Designing a minibinder against a Stutzerimonas STAS domain

The target was a STAS domain-containing protein from Stutzerimonas, possibly just one domain of it.

Target sequence: MSEVNKRTCVPLEGPLTIYTAADSKAALLPLIQPELELEFDLTLVDEVDCAGLQLLILAGREAKRLGGQLILTHHSPAVIAALELSGLGSVLGNPSANGQLAGEAS

The starting binder had 81 residues: MSELKERLKSKIRELIKVVEEIGASPREIKAVEAWGEFTLELVEDFEESEDEEDRETLRRLRRLEMIWIRKFIARLKKKKQ

Predicted complex (target, then binder):
């Protein structure tokens, strides 16, 4: 029971788009803490655009800068399509989700 | 870092003009403005890095922006019809 309180899973709510990026940044960045393993559950992200992908990349860079890690899970079809279009799958489809992406990669 | 930031500022201003001409709502215009500020912040962060992976990531983000802008404009034009 010694190391349970550092793992945080945040289900992202709704679309990650130009209309939500500023609010999402304000809500999500404070959740990034030193040495924290932060998980973003993408199940409910059914719409994502350029601004959404930029936010995810920024969050990952901030987590790494603070000595922690951002983990993305349950990449929705919309997120997968955006990653394929942008070529950013290696950046946002991190190794912890590699088995899922490998099984679902076209 | 020099010219990329200036080109991006110019593209953001052009995008704002285009969405205004299409008849975008005030909320849509504010969203584009906020996105522009966020995008410039991100580009500055990436360009301070000398990491080859970061430079490639920035390049891919620039390409995605071009594709996305076309789709965004098309959606707005359909909304007006």
């Amino acid at each position: 029971m010694s190391e349970v309180n550092k793992r945080t899973c945040v289900p992202l709510e709704g679309p990650l788009t130009i209309y939500t990026a500023a609010d999402s940044k304000a809500a999500l960045l404070p959740l990034i803490q030193p040495e924290l393993e932060l998980e973003f559950d993408l199940t409910l992200v059914d719409e994502v655009d350029c601004a959404g992908l930029q936010l995810l990349i920024l969050a990952g860079r901030e987590a790494k800068r603070l000595g922690g890690q951002l983990i993305l899970t349950h990449h929705s079809p919309a997120v997968i399509a955006a990653l394929e279009l942008s070529g950013l799958g290696s950046v946002l489809g991190n190794p912890s989700a590699n088995g899922q992406l490998a099984g679902e990669a076209s | 870092m020099s010219e990329l930031k200036e080109r991006l500022k110019s593209k953001i201003r052009e995008l704002i003009k285009v969405v205004e001409e299409i008849g975008a709502s005030p909320r849509e215009i504010k969203a584009v403005e906020a996105w522009g500020e966020f995008t410039l912040e991100l580009v500055e962060d990436f360009e301070e890095s000398e990491d080859e992976e970061d430079r490639e990531t920035l390049r891919r983000l620039r390409r995605l922006e071009m594709i996305w802008i076309r789709k965004f404009i098309a959606r707005l034009k359909k909304k007006k019809q």

The site combined helical target residues, including Lys25, Gln54, Ile57, Leu58 and Arg61, with loop residues such as Ile18, Tyr19 and Asp49. The binder met this partly hydrophobic, partly polar surface with its second and third helices. All structures and binding changes described here were computed, not observed experimentally. Each round's swaps were made in the best binder design so far and judged against it.

Round 1. F46L shortened a helix 2 side chain that lay against the target's Ile57 and Arg61. It came out ahead in the prediction and was kept. Leu46 touched only Arg61, while binder Leu42 now reached Ile57, so removing the ring may have let its neighbor settle in.

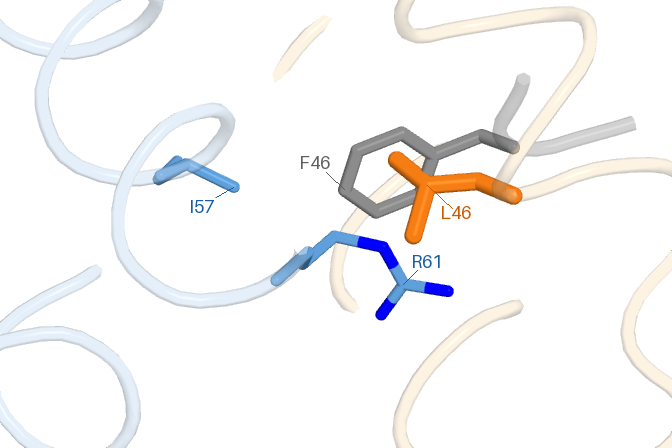
F46L beside target Ile57 and Arg61, with the old side chain gray, the new one orange and target residues blue. Only one of the repeated predictions is pictured each time, with dashes for its possible hydrogen bonds; only those that persist from model to model count as bonds in the text.

Round 2. W68K replaced a helix 3 tryptophan resting on target Ile18, Asp49 and Cys50. The prediction put it far behind. Lys68 retained only Cys50, and binder Leu42 lost target Leu58. A thin, charged chain probably could not cover the surface that the broad indole ring had.

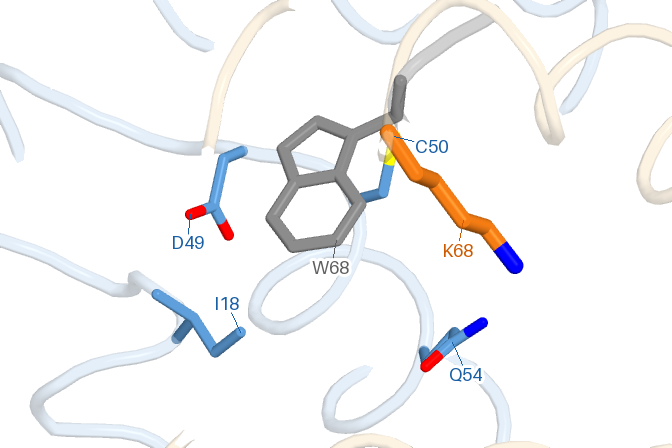
W68K with target Ile18, Asp49, Cys50 and Gln54.

Round 3. R27Q changed a helix 2 arginine with no lasting target contact. It came out about level in the prediction and was not kept. Glutamine found no steady partner either, which likely explains the indifference.

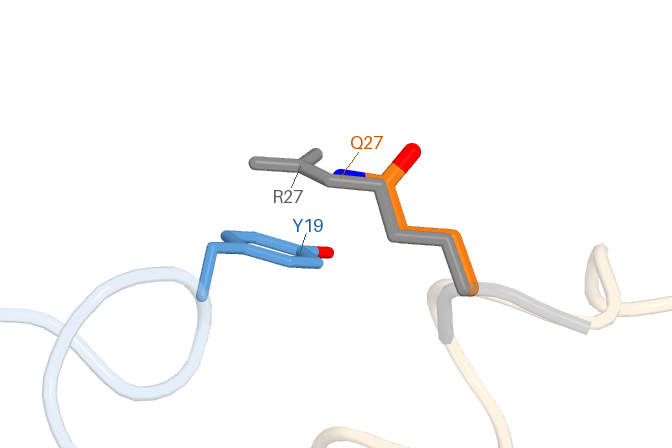
R27Q near target Tyr19.

Round 4. W35L altered a helix 2 tryptophan that packed against target Ile18 and Ala51 and hydrogen-bonded to Gln54. This variant fell behind in the prediction. Leucine kept that packing and added Cys50, but its side chain cannot hydrogen-bond, and binder Phe72 lost target Ile18. Hydrophobic contact alone apparently did not replace the indole.

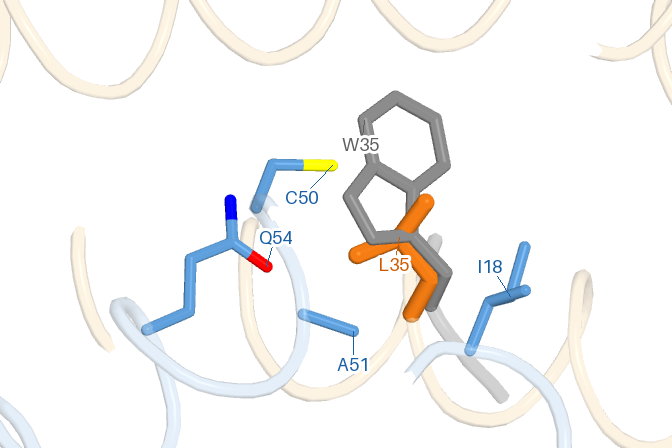
W35L with target Ile18, Cys50, Ala51 and Gln54.

Round 5. L42Y put an aromatic ring in helix 2, where leucine nestled among target Gln54, Ile57 and Leu58. In the prediction it came out behind. Tyr42 touched only Gln54, and binder Glu41 lost target Leu58, suggesting that the long, flat side chain fitted this hydrophobic spot poorly.

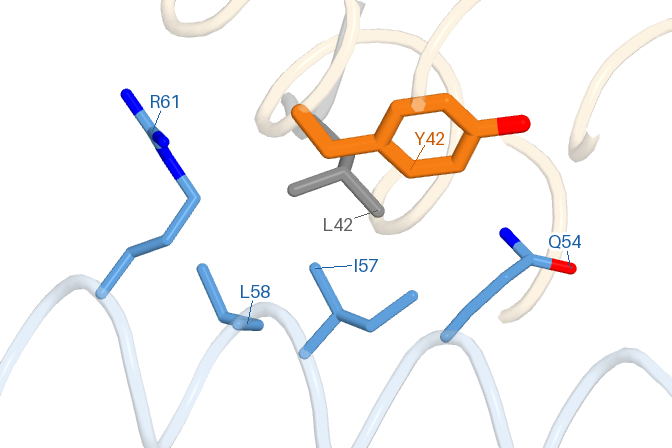
L42Y with target Gln54, Ile57, Leu58 and Arg61.

Round 6. R27Y/L42Y/R60M combined that swap with changes at the unengaged Arg27 and at helix 3's Arg60, which lay on target Gly87 and Leu88 and hydrogen-bonded to the Gly87 backbone. The trio came out behind in the prediction. Tyr27 gained a hydrogen bond to the target's Tyr19 backbone and Tyr42 one to Gln54, but Tyr42 still missed Ile57, and Met60 packed without arginine's bond. The losses may have outweighed the new bonds, though the effects cannot be separated.

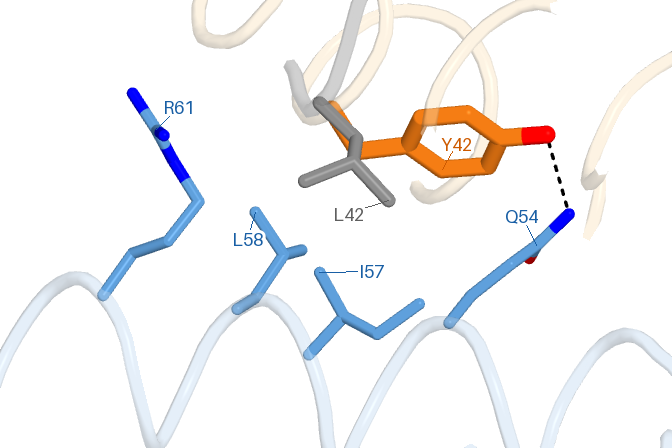
L42Y with target Gln54, Ile57, Leu58 and Arg61.

Round 7. R27I/T57F/L64I changed Arg27 and two helix 3 residues: Thr57, which touched target Val91, and Leu64, which touched Cys50 and Ser86. The prediction left this set far behind. Ile27 reached target Tyr19 and Phe57 added Ile57 and Leu88, but Ile64 lost Cys50 and binder Arg60 lost its packing on Gly87. Extra bulk or altered branching may have disturbed how helix 3 sat.

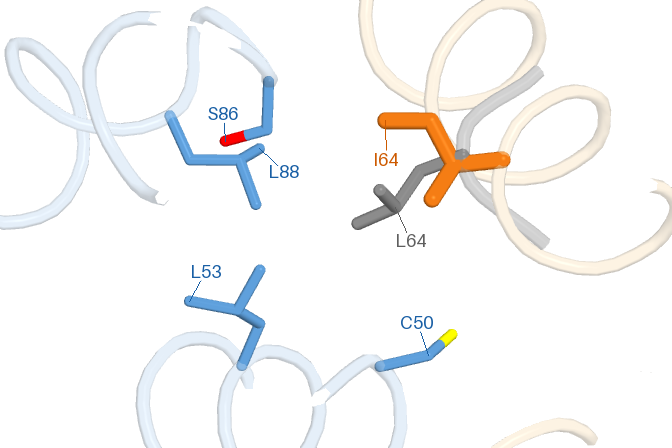
L64I with target Cys50, Leu53, Ser86 and Leu88.

Round 8. E28T/F38L/S49E changed helix 2's Glu28, against target Tyr19, and Phe38, then against Ala21 and Lys25, along with the loop residue Ser49, which grazed Arg61. Together they came out ahead in the prediction, and all were carried forward. Thr28 stayed on Tyr19, Leu38 lay against Gln54 and Leu55, and Glu49 had no steady partner. Binder Asp45 gained a backbone hydrogen bond with target Arg61. A snugger fit at 38 is plausible, but no swap was tested alone.

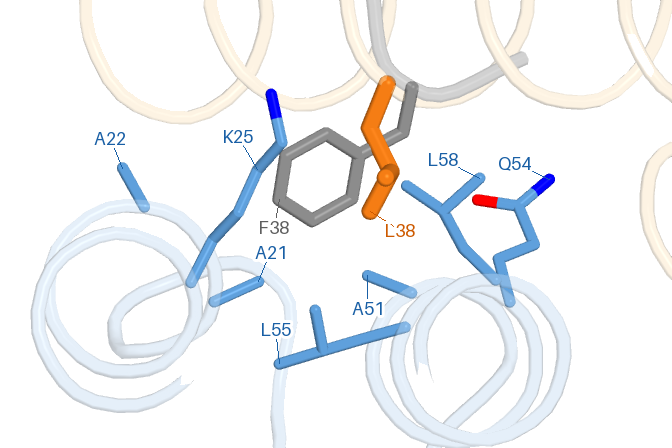
F38L with target Ala21, Lys25, Gln54 and Leu55.

Round 9. W35T/L38I/D54V changed Trp35 and Leu38, both against target Gln54, and helix 3's Asp54, which formed a salt bridge with target Arg61. The result was far behind in the prediction. Thr35 held only Ala51 and Val54 merely brushed Arg61, although Ile38 added Lys25 and binder Glu49 paired with Arg61. Losing both the indole and the aspartate probably cost more than those gains repaid.

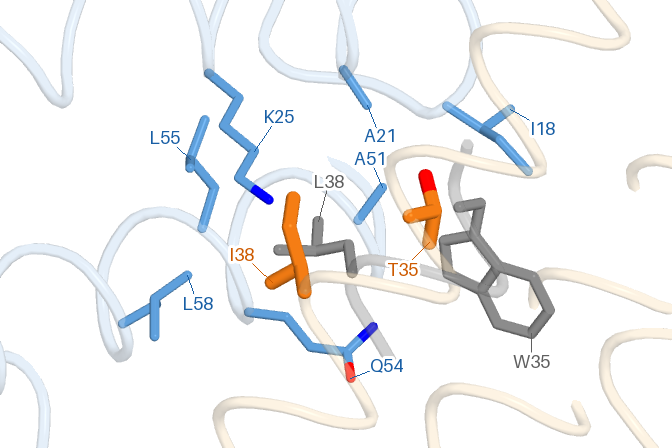
L38I and W35T with target Ile18, Lys25, Ala51, Gln54 and Leu55.

Round 10. A34D lengthened a helix 2 residue that only just reached target Ala22. It came out ahead in the prediction and joined the design. Asp34 now packed against Ala22 but showed no salt bridge, so closer contact may have helped, while any role for the charge remained unclear.

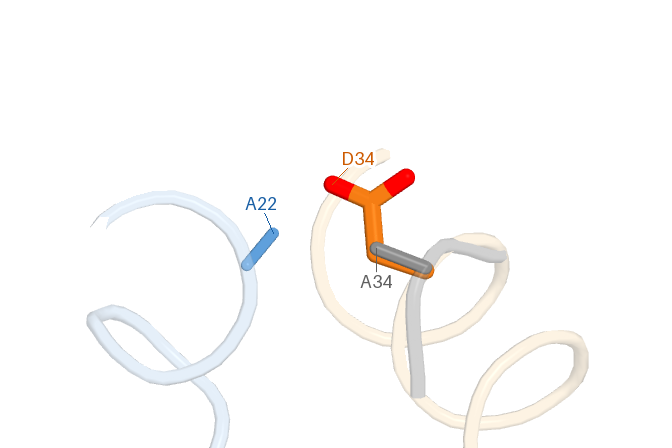
A34D beside target Ala22.

Round 11. W68K was tried on the updated design, where Trp68 covered target Ile18, Asp49 and Cys50 and hydrogen-bonded to Asp49. Again it came out far behind in the prediction. Lysine touched Asp49 and Cys50 but lost Ile18 and the hydrogen bond. Even beside an acidic residue, positive charge seemed a poor substitute for the ring.

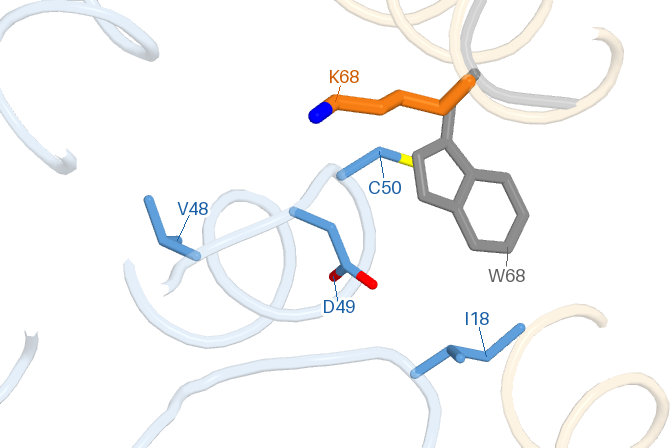
W68K with target Ile18, Val48, Asp49 and Cys50.

Round 12. E41Y replaced a helix 2 glutamate that paired with target Lys25 and leaned on Leu58. The prediction placed it behind. Tyrosine kept Leu58 but gave up the salt bridge, and binder Leu38 lost target Leu55. The negative charge was probably worth more here than added hydrophobic surface.

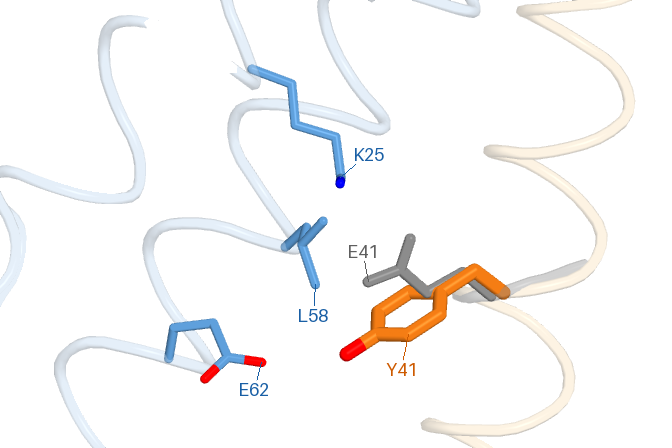
E41Y with target Lys25, Leu58 and Glu62.

Round 13. A31V/L42R/L76P changed Ala31, against target Ile18 and Tyr19; Leu42, against Gln54, Ile57 and Leu58; and helix 3's Leu76, which skimmed Tyr19. This variant came out far behind in the prediction. It had no reliable bound arrangement, so new contacts could not be read. Crowding at 31, a charge in a hydrophobic spot at 42 and a helix-breaking proline were all possible causes.

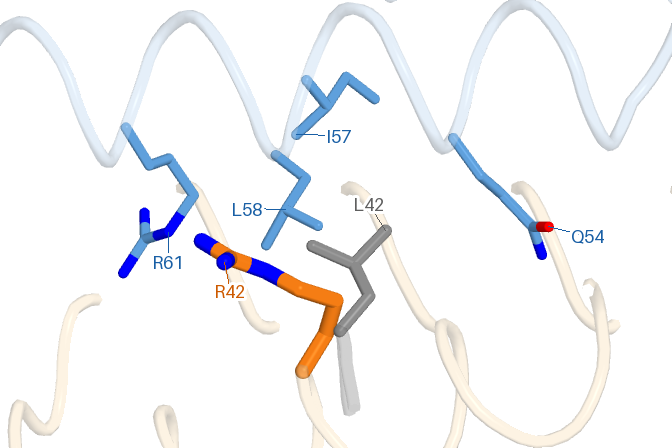
L42R, laid onto the earlier design's pose, with target Gln54, Ile57, Leu58 and Arg61.

Round 14. R75E reversed the charge of a helix 3 residue with no steady hold on the target. The prediction was essentially unchanged, and Arg75 stayed. Glutamate was equally unengaged, so charge here seemed to matter little.

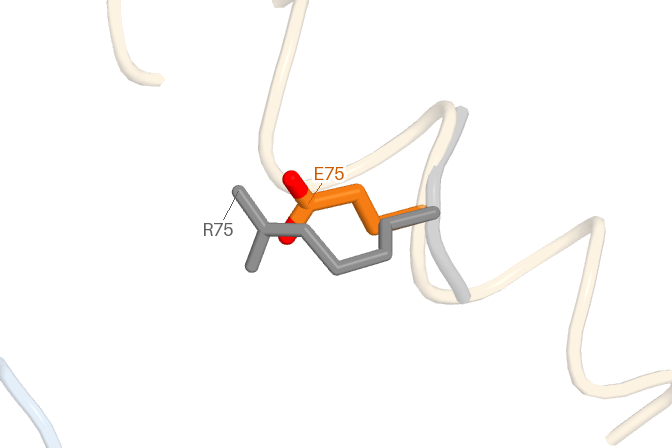
R75E, with no target residue close enough to draw.

Round 15. K79A trimmed another helix 3 residue without a regular target partner. It came out roughly even in the prediction and was set aside. Alanine made no steady contact either, as expected away from the interface.

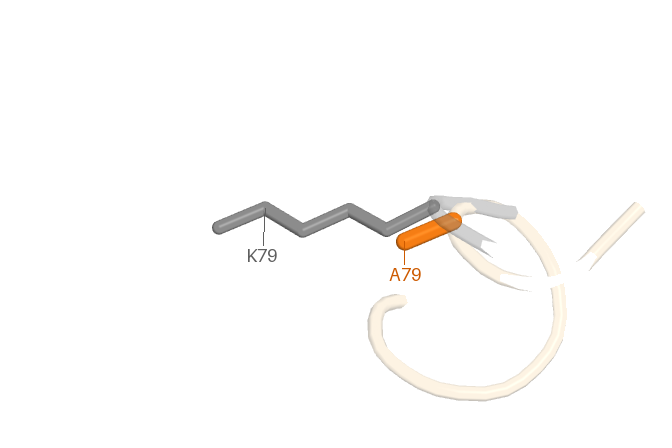
K79A, with no target residue near enough to show.

Round 16. L46K introduced a positive charge where leucine rested on target Arg61. That left the design far behind in the prediction. Lys46 sat close to Arg61, binder Asp45 lost its salt bridge to that arginine, and binder Leu42 lost target Ile57. Repulsion between like charges probably unsettled the whole patch.

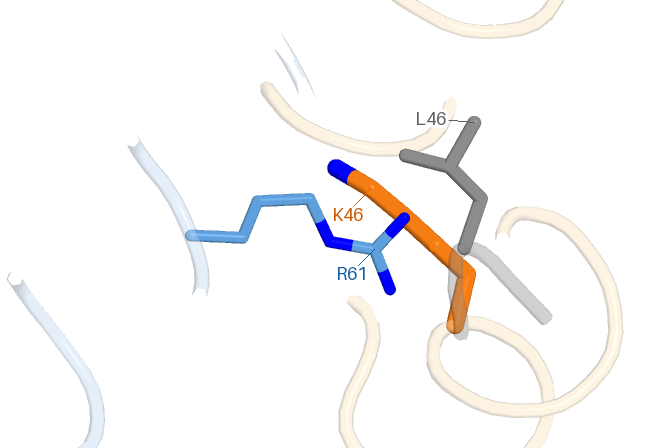
L46K beside target Arg61.

Round 17. W35H/D54T/K80N changed Trp35, on target Ile18, Ala51 and Gln54; Asp54, paired with target Arg61; and helix 3's unengaged Lys80. The combination came out behind in the prediction. His35 kept Ile18 and Ala51 but not the Gln54 hydrogen bond, Thr54 hardly reached Arg61, and Asn80 remained uninvolved. Either lost polar interaction could have contributed.

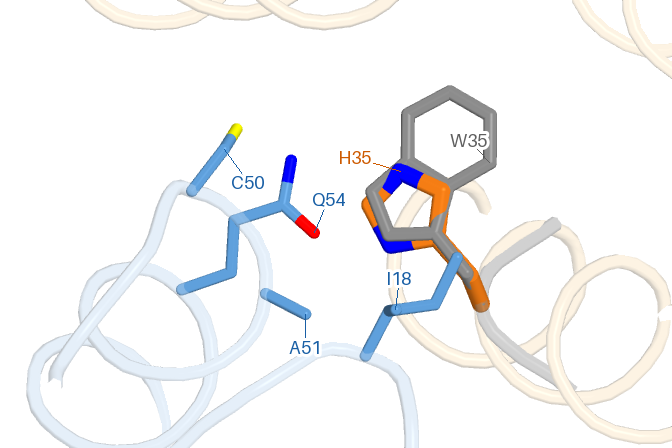
W35H with target Ile18, Cys50, Ala51 and Gln54.

The best design overall was the one from round 10, carrying E28T/A34D/F38L/F46L/S49E. It came out far ahead of the start in the prediction, with a confidently modelled interface.

Final sequence: MSELKERLKSKIRELIKVVEEIGASPRTIKAVEDWGELTLELVEDLEEEEDEEDRETLRRLRRLEMIWIRKFIARLKKKKQ

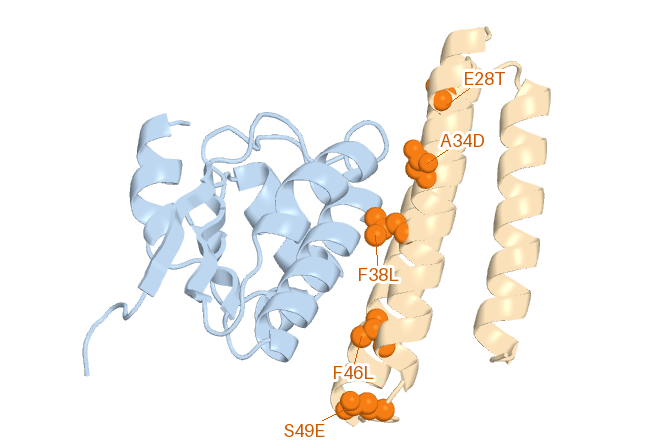
The final complex, with the target pale blue, the binder pale orange and side chains that differ from the start as orange spheres.

Against this target, the predictions favored tryptophans at binder positions 35 and 68, each covering target Ile18 and donating a hydrogen bond, to Gln54 and Asp49 respectively. They preferred leucine to tyrosine at 42, against target Ile57 and Leu58, and to phenylalanine or lysine at 46, against Arg61. They also favored glutamate at 41, facing target Lys25, and aspartate at 34, against Ala22.

Binder Asp45 and Asp54 supplied acidic partners for target Arg61, while Ala31, Arg60, Leu61, Leu64 and Phe72 extended the packing, though none was varied alone. Thr28, Leu38 and Glu49 were supported only as a group. The single swaps at 27, 75 and 79 made little difference.

The predictions argued against shrinking either tryptophan, placing a positive charge beside target Arg61, or trading a salt bridge or snug leucine for aromatic bulk.